# A minibinder against a DUF1653 domain-containing protein

The starting design is a helical minibinder of 69 residues. Its first helix lies across a largely nonpolar patch of the target, a DUF1653 domain-containing protein, with later helices at the margins. All structures and outcomes here are model predictions, untested by experiment.

Target: MNPRIVFARSAQKHSYTLADVTHAFVNATRTEVYEQGGDVIYKFTGLHHGDPLVPSIEVIMKRTPDDALVVFHVNAEQGGFWDRPVEEQLDDTNE

Starting design: MEIDMDEESMPYFLALVWELYKRYKEHGATEEDARRYFRELVRRDPEVARRLNEEHLDLAIRVARRMLR

Computed backbone of the complex, before any changes:
């Protein structure tokens, strides 16, 4: 096994770590999985333990066809996460 | 509280969960298949044997099943 986990530039805007994502991943409170263009998209919220003022985080990650895992979005859980299209949250360039 | 895992093990754990999800979803694998897969993985891969254990496997099965729902 040669695990490959990548944080996309969009997921690096905040100080959340692989440990934070892993904790929320194990302790997910709401999840959605679907396929898009050969990728498997995993959208979830889950518990956080690194800051008592941030009880949960929101995450979008995917598995590519070549089995890379990419975290595209991670932040403190905010209202509207489940109402926004995933495409709007995967774009790490804005004009 | 349910995650007592060092940072070096986390990539292996996440990869295991996603592989189990793939096997459950795409190949109709059973829990017995998942445990057989892990035993063979540990036998052939010294880094997996060093990084992951049966508690991690039990957790990975639980998380992969959650992803299936």
């Amino acid at each position: 096994m040669n695990p490959r986990i990548v944080f996309a530039r969009s997921a690096q805007k905040h100080s959340y770590t692989l440990a934070d994502v892993t904790h929320a991943f194990v302790n997910a409170t709401r999840t959605e999985v679907y396929e898009q263009g050969g990728d498997v998209i995993y959208k979830f919220t889950g518990l956080h333990h690194g800051d008592p003022l941030v009880p949960s985080i929101e995450v979008i990650m995917k598995r590519t066809p070549d089995d890379a895992l990419v975290v595209f979005h991670v932040n403190a859980e905010q209202g509207g996460f489940w109402d926004r299209p995933v495409e709007e949250q995967l774009d790490d360039t804005n004009e | 509280m349910e995650i007592d895992m060092d940072e070096e093990s986390m990539p292996y754990f996440l990869a295991l969960v996603w592989e189990l999800y793939k096997r459950y979803k795409e190949h109709g694998a059973t829990e017995e298949d998942a445990r057989r897969y892990f035993r063979e993985l540990v036998r052939r891969d010294p880094e997996v044997a060093r990084r992951l254990n049966e508690e991690h496997l039990d957790l990975a099965i639980r998380v992969a099943r959650r992803m299936l729902r």

Binder Trp18 rests among the target's strands, while binder Met10 and Phe13 meet a target helix. Each design is compared with the parent, the best design so far, which stays unless a replacement is stated. Mutated residues are always the binder's.

1. Tyr21 to Ile, Glu26 to Arg and Ala34 to Met. Tyr21 lies against target Val33 and Val40, Glu26 pairs with target Arg63 near target Glu35, and Ala34 is outside the interface. The design is a poorer predicted binder. Ile21 only grazes target Tyr42, and the other new residues find no lasting partner. Lost packing and the lost salt bridge may both contribute.

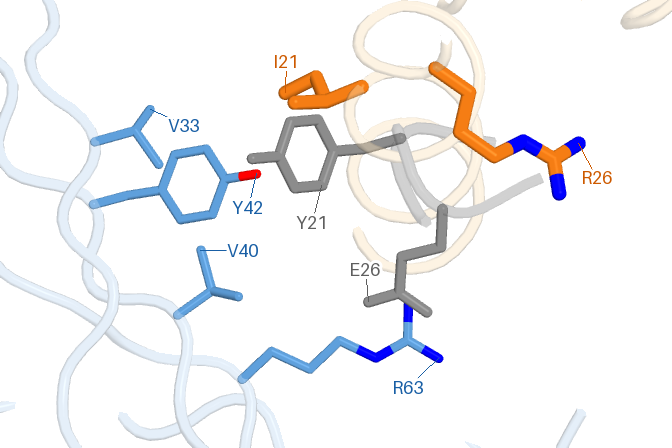
Tyr21 to Ile and Glu26 to Arg, with old side chains gray, new ones orange, and target Val33, Val40, Tyr42 and Arg63 blue. Here and below, any dashes link polar atoms that lie close in one sampled model; the text counts only contacts that most of the models share.

2. Lys22 to Ile and Glu26 to Asp. The old residues form salt bridges with target Asp67 and Arg63, respectively. Predicted binding is essentially unchanged. Both bridges disappear and Ile22 makes only glancing contact, suggesting that these ion pairs add little.

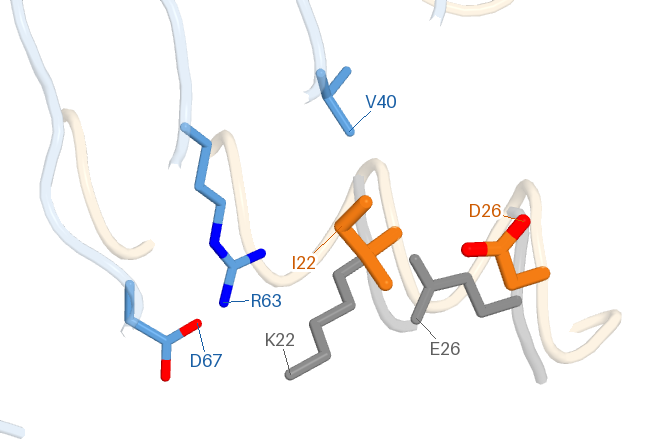
Lys22 to Ile and Glu26 to Asp beside target Val40, Arg63 and Asp67.

3. Leu16 to Val, Arg66 to Tyr and Arg69 to Ser. Leu16 brushes target Met1, Arg66 hydrogen-bonds to the backbone of target Phe25 and Val26, and Arg69 has no regular partner. By the model, this design is far less likely to bind. It cannot be placed reliably on the target. Losing the hydrogen bonds of Arg66 is a plausible but unisolated cause.

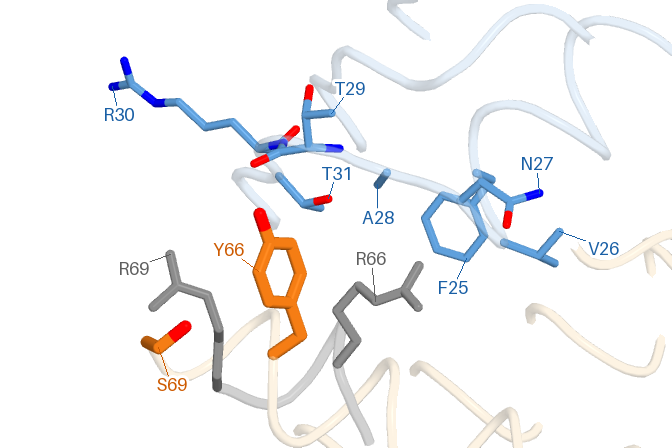
Arg66 to Tyr and Arg69 to Ser near target Phe25 through Thr31.

4. Pro11 to Trp and Leu41 to Ser. Pro11 sits against target Pro3 and Leu18, and Leu41 against target Met1. The pair is predicted to impair binding severely. The binder shifts, Trp11 reaches target Arg63, Asp67 and Leu69, and Ser41 loses contact. The indole may be too broad for the proline's site.

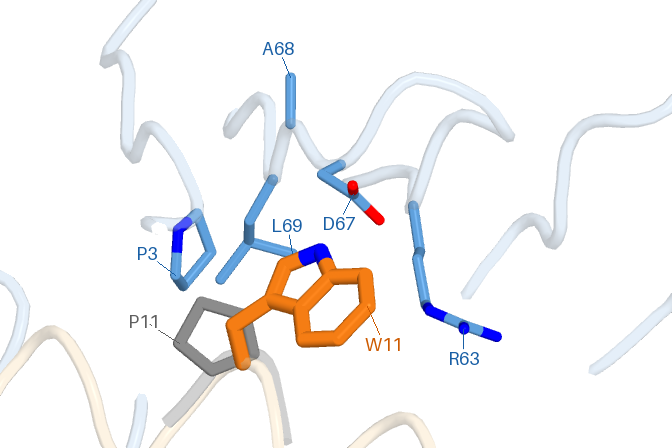
Pro11 to Trp near target Pro3, Arg63, Asp67 and Leu69, with the parent overlaid on the new pose.

5. Ile3 to Phe and Pro11 to Phe. Ile3 has no consistent contact, while Pro11 touches target Pro3 and Leu18. The result is a much poorer predicted binder. Phe3 stays free, and the binder moves again, bringing Phe11 to much the same site as Trp11. The repetition suggests that a rigid aromatic ring here disturbs the docking.

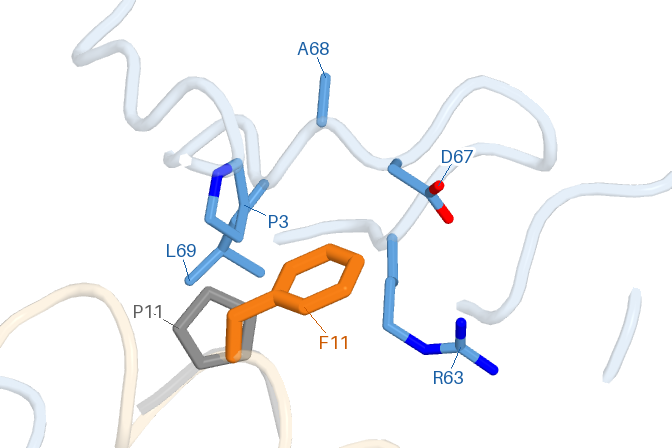
Pro11 to Phe near target Pro3, Arg63, Asp67 and Leu69, with the parent overlaid on the new pose.

6. Tyr12 to Arg, Leu59 to Phe and Arg66 to Ile. Tyr12 covers target Met1 and Pro3, Leu59 meets target Val26, and Arg66 binds the target backbone. The model makes binding far less likely and finds no dependable pose. Replacement of Arg66 is shared with design 3, although either companion could also be responsible.

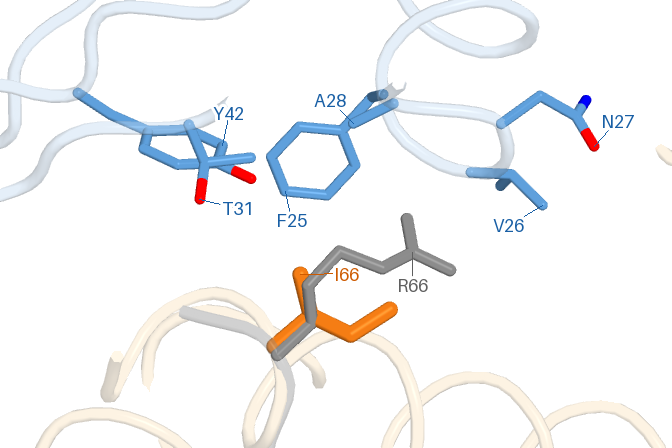
Arg66 to Ile near target Phe25, Val26 and Ala28, with the variant overlaid on the parent's pose.

7. Leu14 to Ile and Trp18 to Phe. Leu14 contacts target Ile5 and Phe25. Trp18 nestles among target Val40, Tyr42, Met61, Arg63 and Leu69, with a backbone hydrogen bond to that arginine. The design is a better predicted binder and becomes the parent. Phe18 gives up the hydrogen bond but keeps the packing and adds target Phe25, while Ile14 adds target Leu69. Binder Lys25 also pairs with target Glu35. The two nonpolar side chains probably fit the patch more closely, though their shares cannot be separated.

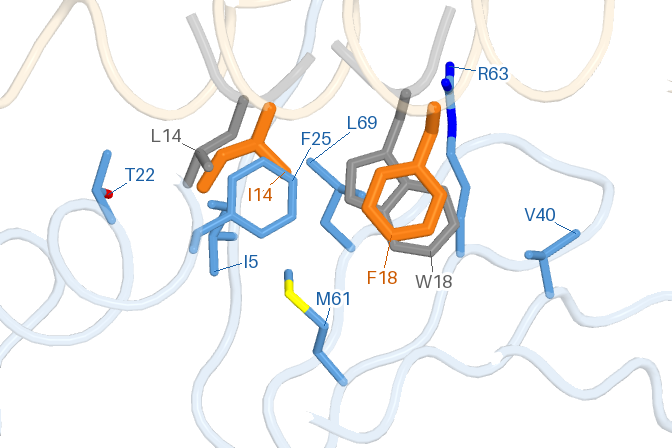
Trp18 to Phe and Leu14 to Ile among target Ile5, Phe25, Val40, Met61, Arg63 and Leu69.

8. Glu7 to Pro, Pro11 to Gly and Leu16 to Ala. Glu7 leans on target Leu18, Pro11 on target Pro3, Ile5 and Leu18, and Leu16 skims target Met1. These mutations are predicted to impair binding. Ala16 settles against that methionine, but Pro7 and Gly11 hardly reach the target. Glycine probably leaves a gap and may loosen the helix.

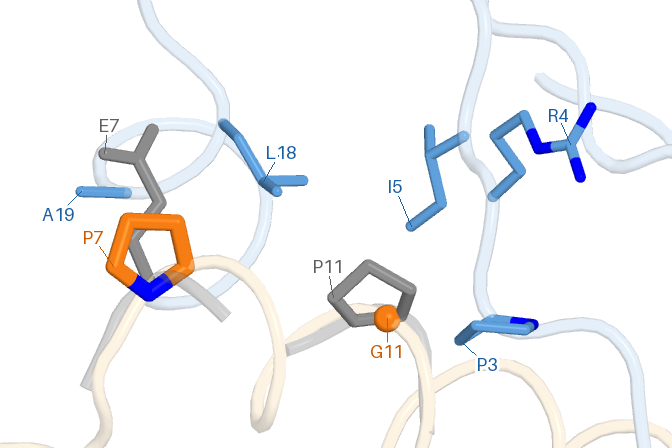
Pro11 to Gly and Glu7 to Pro beside target Pro3, Ile5 and Leu18.

9. Met10 to Lys and Leu16 to Phe. Met10 lies over target Leu18, Ala19 and Thr22, and Leu16 is marginal to target Met1. The design is about as likely to bind as the parent, by the model. Phe16 remains marginal, and Lys10 keeps the same partners, presumably because its hydrocarbon stem can stand in for methionine.

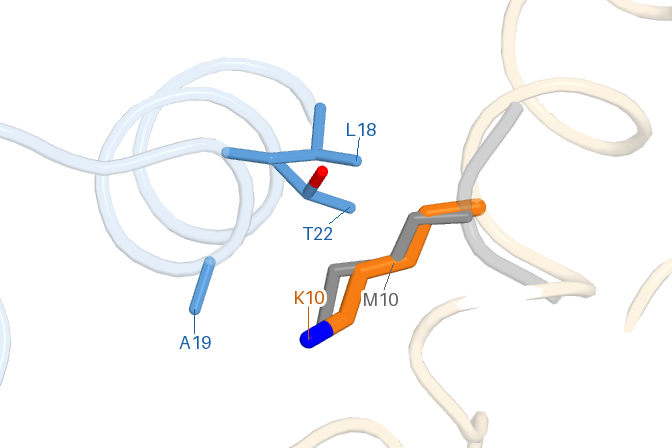
Met10 to Lys against target Leu18, Ala19 and Thr22.

10. Met10 to Phe, Phe18 to Met and Asp45 to Phe. Met10 contacts the target helix, Phe18 occupies the central patch, and Asp45 hydrogen-bonds to the backbone of target Met1. Predicted binding is greatly impaired. Phe10 retains its neighbors, but Met18 loses target Phe25 and Val40, and Phe45 cannot make the hydrogen bond. Either loss could account for the decline.

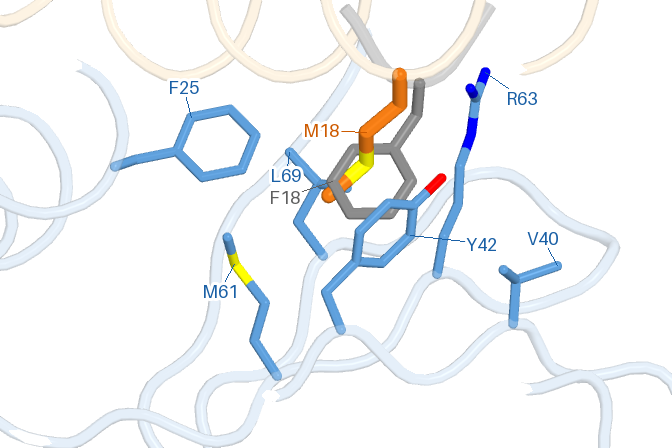
Phe18 to Met among target Phe25, Val40, Tyr42, Met61, Arg63 and Leu69.

11. Ile3 to Met, Tyr12 to Glu and Phe13 to Tyr. In this parent Ile3 touches target Thr22 and Val26, Tyr12 covers target Met1 and Pro3, and Phe13 meets target Phe25 and Val26. This is a far poorer predicted binder. Met3 disengages, Glu12 loses the methionine, and Tyr13 keeps its partners. A new charge and a new hydroxyl may both be ill suited to these nonpolar surfaces.

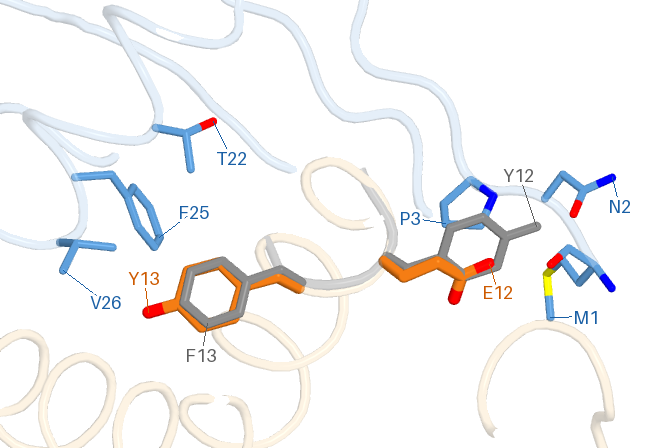
Phe13 to Tyr and Tyr12 to Glu near target Met1, Pro3, Phe25 and Val26.

12. Glu2 to Thr and Tyr12 to Leu. Glu2 hydrogen-bonds to target His49, and Tyr12 rests on target Met1 and Pro3. The model sees little difference in binding. Thr2 drops the hydrogen bond, while Leu12 preserves the packing. Position 12 seems to need nonpolar surface, but not necessarily a ring.

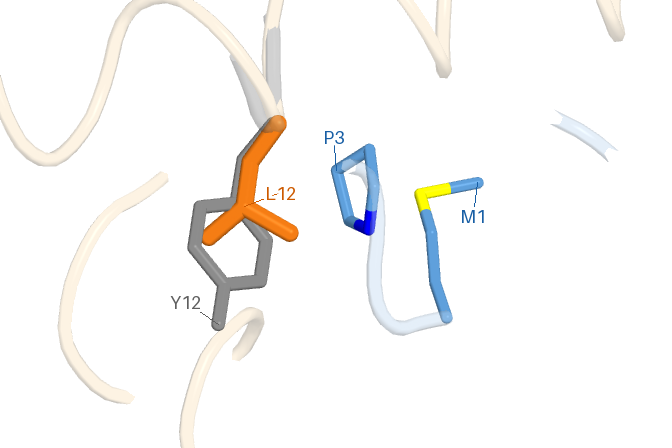
Tyr12 to Leu against target Met1 and Pro3.

13. Glu7 to Leu and Phe18 to Tyr. Glu7 touches target Leu18, and Phe18 spans the patch from target Phe25 to Leu69. Binding becomes much less likely in the model. The binder is displaced, Leu7 adds target Ile5, and Tyr18 moves toward target Val33 and hydrogen-bonds to target Glu35. Its hydroxyl may be hard to bury, favoring a pose that offers a polar partner.

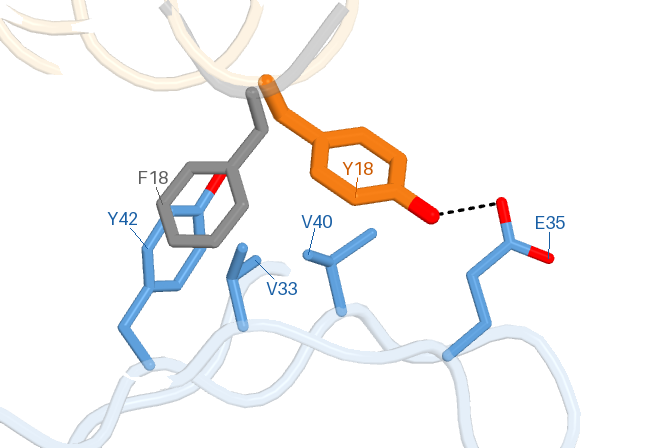
Phe18 to Tyr near target Val33, Glu35, Val40 and Tyr42, with the parent overlaid on the new pose.

14. Pro11 to Arg, Ala15 to Val and Glu26 to Asp. Pro11 contacts target Pro3, Ile5 and Leu18, Ala15 contacts target Met1 and Pro3, and Glu26 now lacks a steady partner. The combination is predicted to improve binding and becomes the parent. Arg11 and Val15 keep the same neighbors, binder Leu16 closes on target Met1, and binder Lys22 pairs with target Glu35, although Asp26 lies near that like charge. Valine may fill its site better, and arginine's flexible stem may fit where rings did not. No mutation is tested alone.

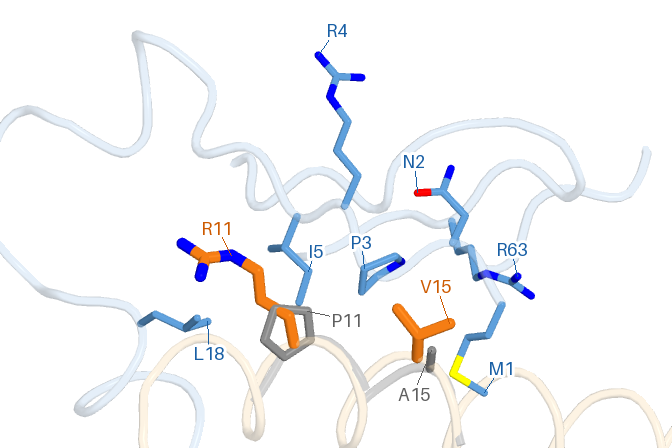
Pro11 to Arg and Ala15 to Val beside target Met1, Pro3, Ile5 and Leu18.

15. Tyr21 to Asn and Asp45 to Asn. Tyr21 lies on target Val33 and Val40 and now hydrogen-bonds to target Glu35, while Asp45 holds the backbone of target Met1. The design is a much poorer predicted binder. Both asparagines make only faint contact, and binder Phe13 and Phe18 lose some packing. As in design 10, the decline accompanies loss of the Asp45 hydrogen bond, though shortening residue 21 may also matter.

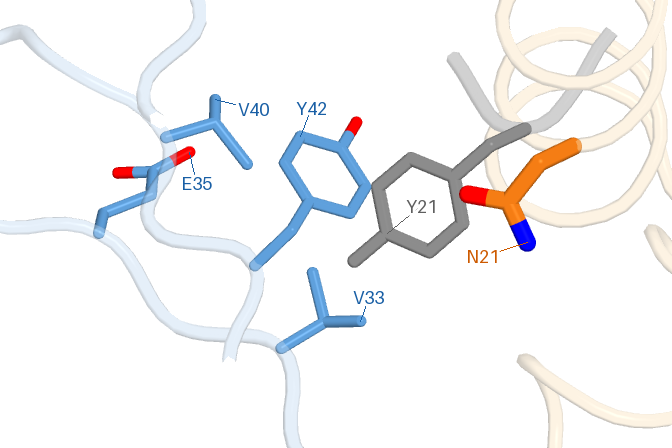
Tyr21 to Asn near target Val33, Glu35, Val40 and Tyr42.

16. Tyr12 to Leu, Ile14 to Leu and Lys22 to Glu. Tyr12 contacts target Met1 and Pro3, Ile14 contacts target Ile5 and Phe25, and Lys22 pairs with target Glu35 and touches target Val40. The model predicts a large impairment of binding. Both leucines keep their partners, Glu22 pairs with target Arg63 instead, and binder Phe13 and Phe18 again lose packing. Since Leu12 was tolerated in design 12, suspicion falls on the altered branching at 14 or the charge reversal at 22.

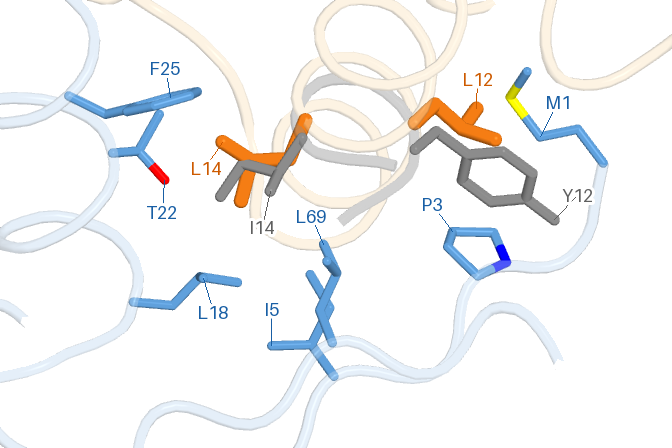
Ile14 to Leu and Tyr12 to Leu near target Met1, Pro3, Ile5 and Phe25.

17. Met1 to Gln, Phe18 to Trp and Tyr21 to Arg. Binder Met1 contacts target Val26 and Asn27, Phe18 fills the central patch, and Tyr21 meets target Val33, Glu35 and Val40. Predicted binding stays about level. Gln1 keeps its contacts, and Trp18 trades target Phe25 for the backbone hydrogen bond to target Arg63. Arg21 only skims the valines, and the contacts do not explain why this is tolerated.

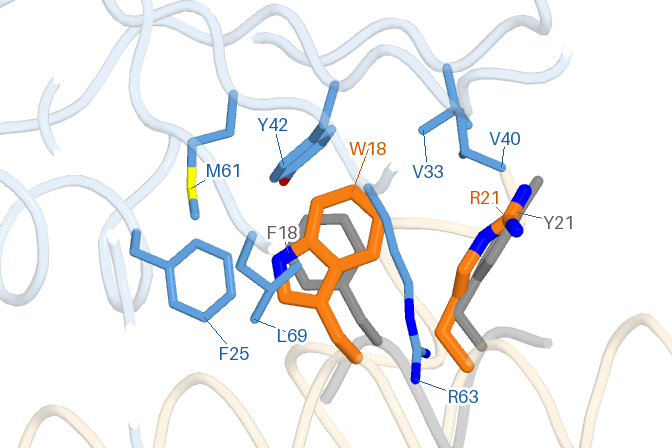
Phe18 to Trp and Tyr21 to Arg among target Phe25, Val33, Val40, Tyr42 and Arg63.

Design 14 is the best overall, a better predicted binder than the start, with a confidently modelled interface. It carries Pro11 to Arg, Leu14 to Ile, Ala15 to Val, Trp18 to Phe and Glu26 to Asp.

Final design: MEIDMDEESMRYFIVLVFELYKRYKDHGATEEDARRYFRELVRRDPEVARRLNEEHLDLAIRVARRMLR

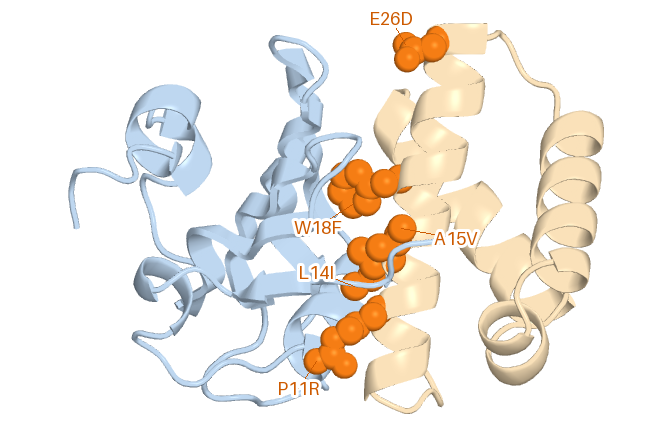
The final complex, with the target pale blue, the binder pale orange and side chains that differ from the start as orange spheres.

The predictions favor a helix with a closely fitted nonpolar face, although mutations made in groups leave individual assignments tentative. Binder position 18 suits Phe or Trp against the target's strands, rather than Met or Tyr. Phe13 and Ile14 cover target Phe25, while Tyr or Leu at 12 and Val at 15 cover target Met1 and Pro3. Position 11 accepts Pro or Arg, whereas aromatic rings and Gly are best avoided. Position 21 favors a long side chain, Tyr or possibly Arg, over Ile or Asn.

At the margins, the predictions favor keeping binder Asp45 and Arg66 for their hydrogen bonds to the target backbone. Peripheral salt bridges appear more negotiable, though Glu at 22 is suspect. Charge at 12 and added hydroxyls at 13 or 18 are also best avoided on this largely nonpolar surface.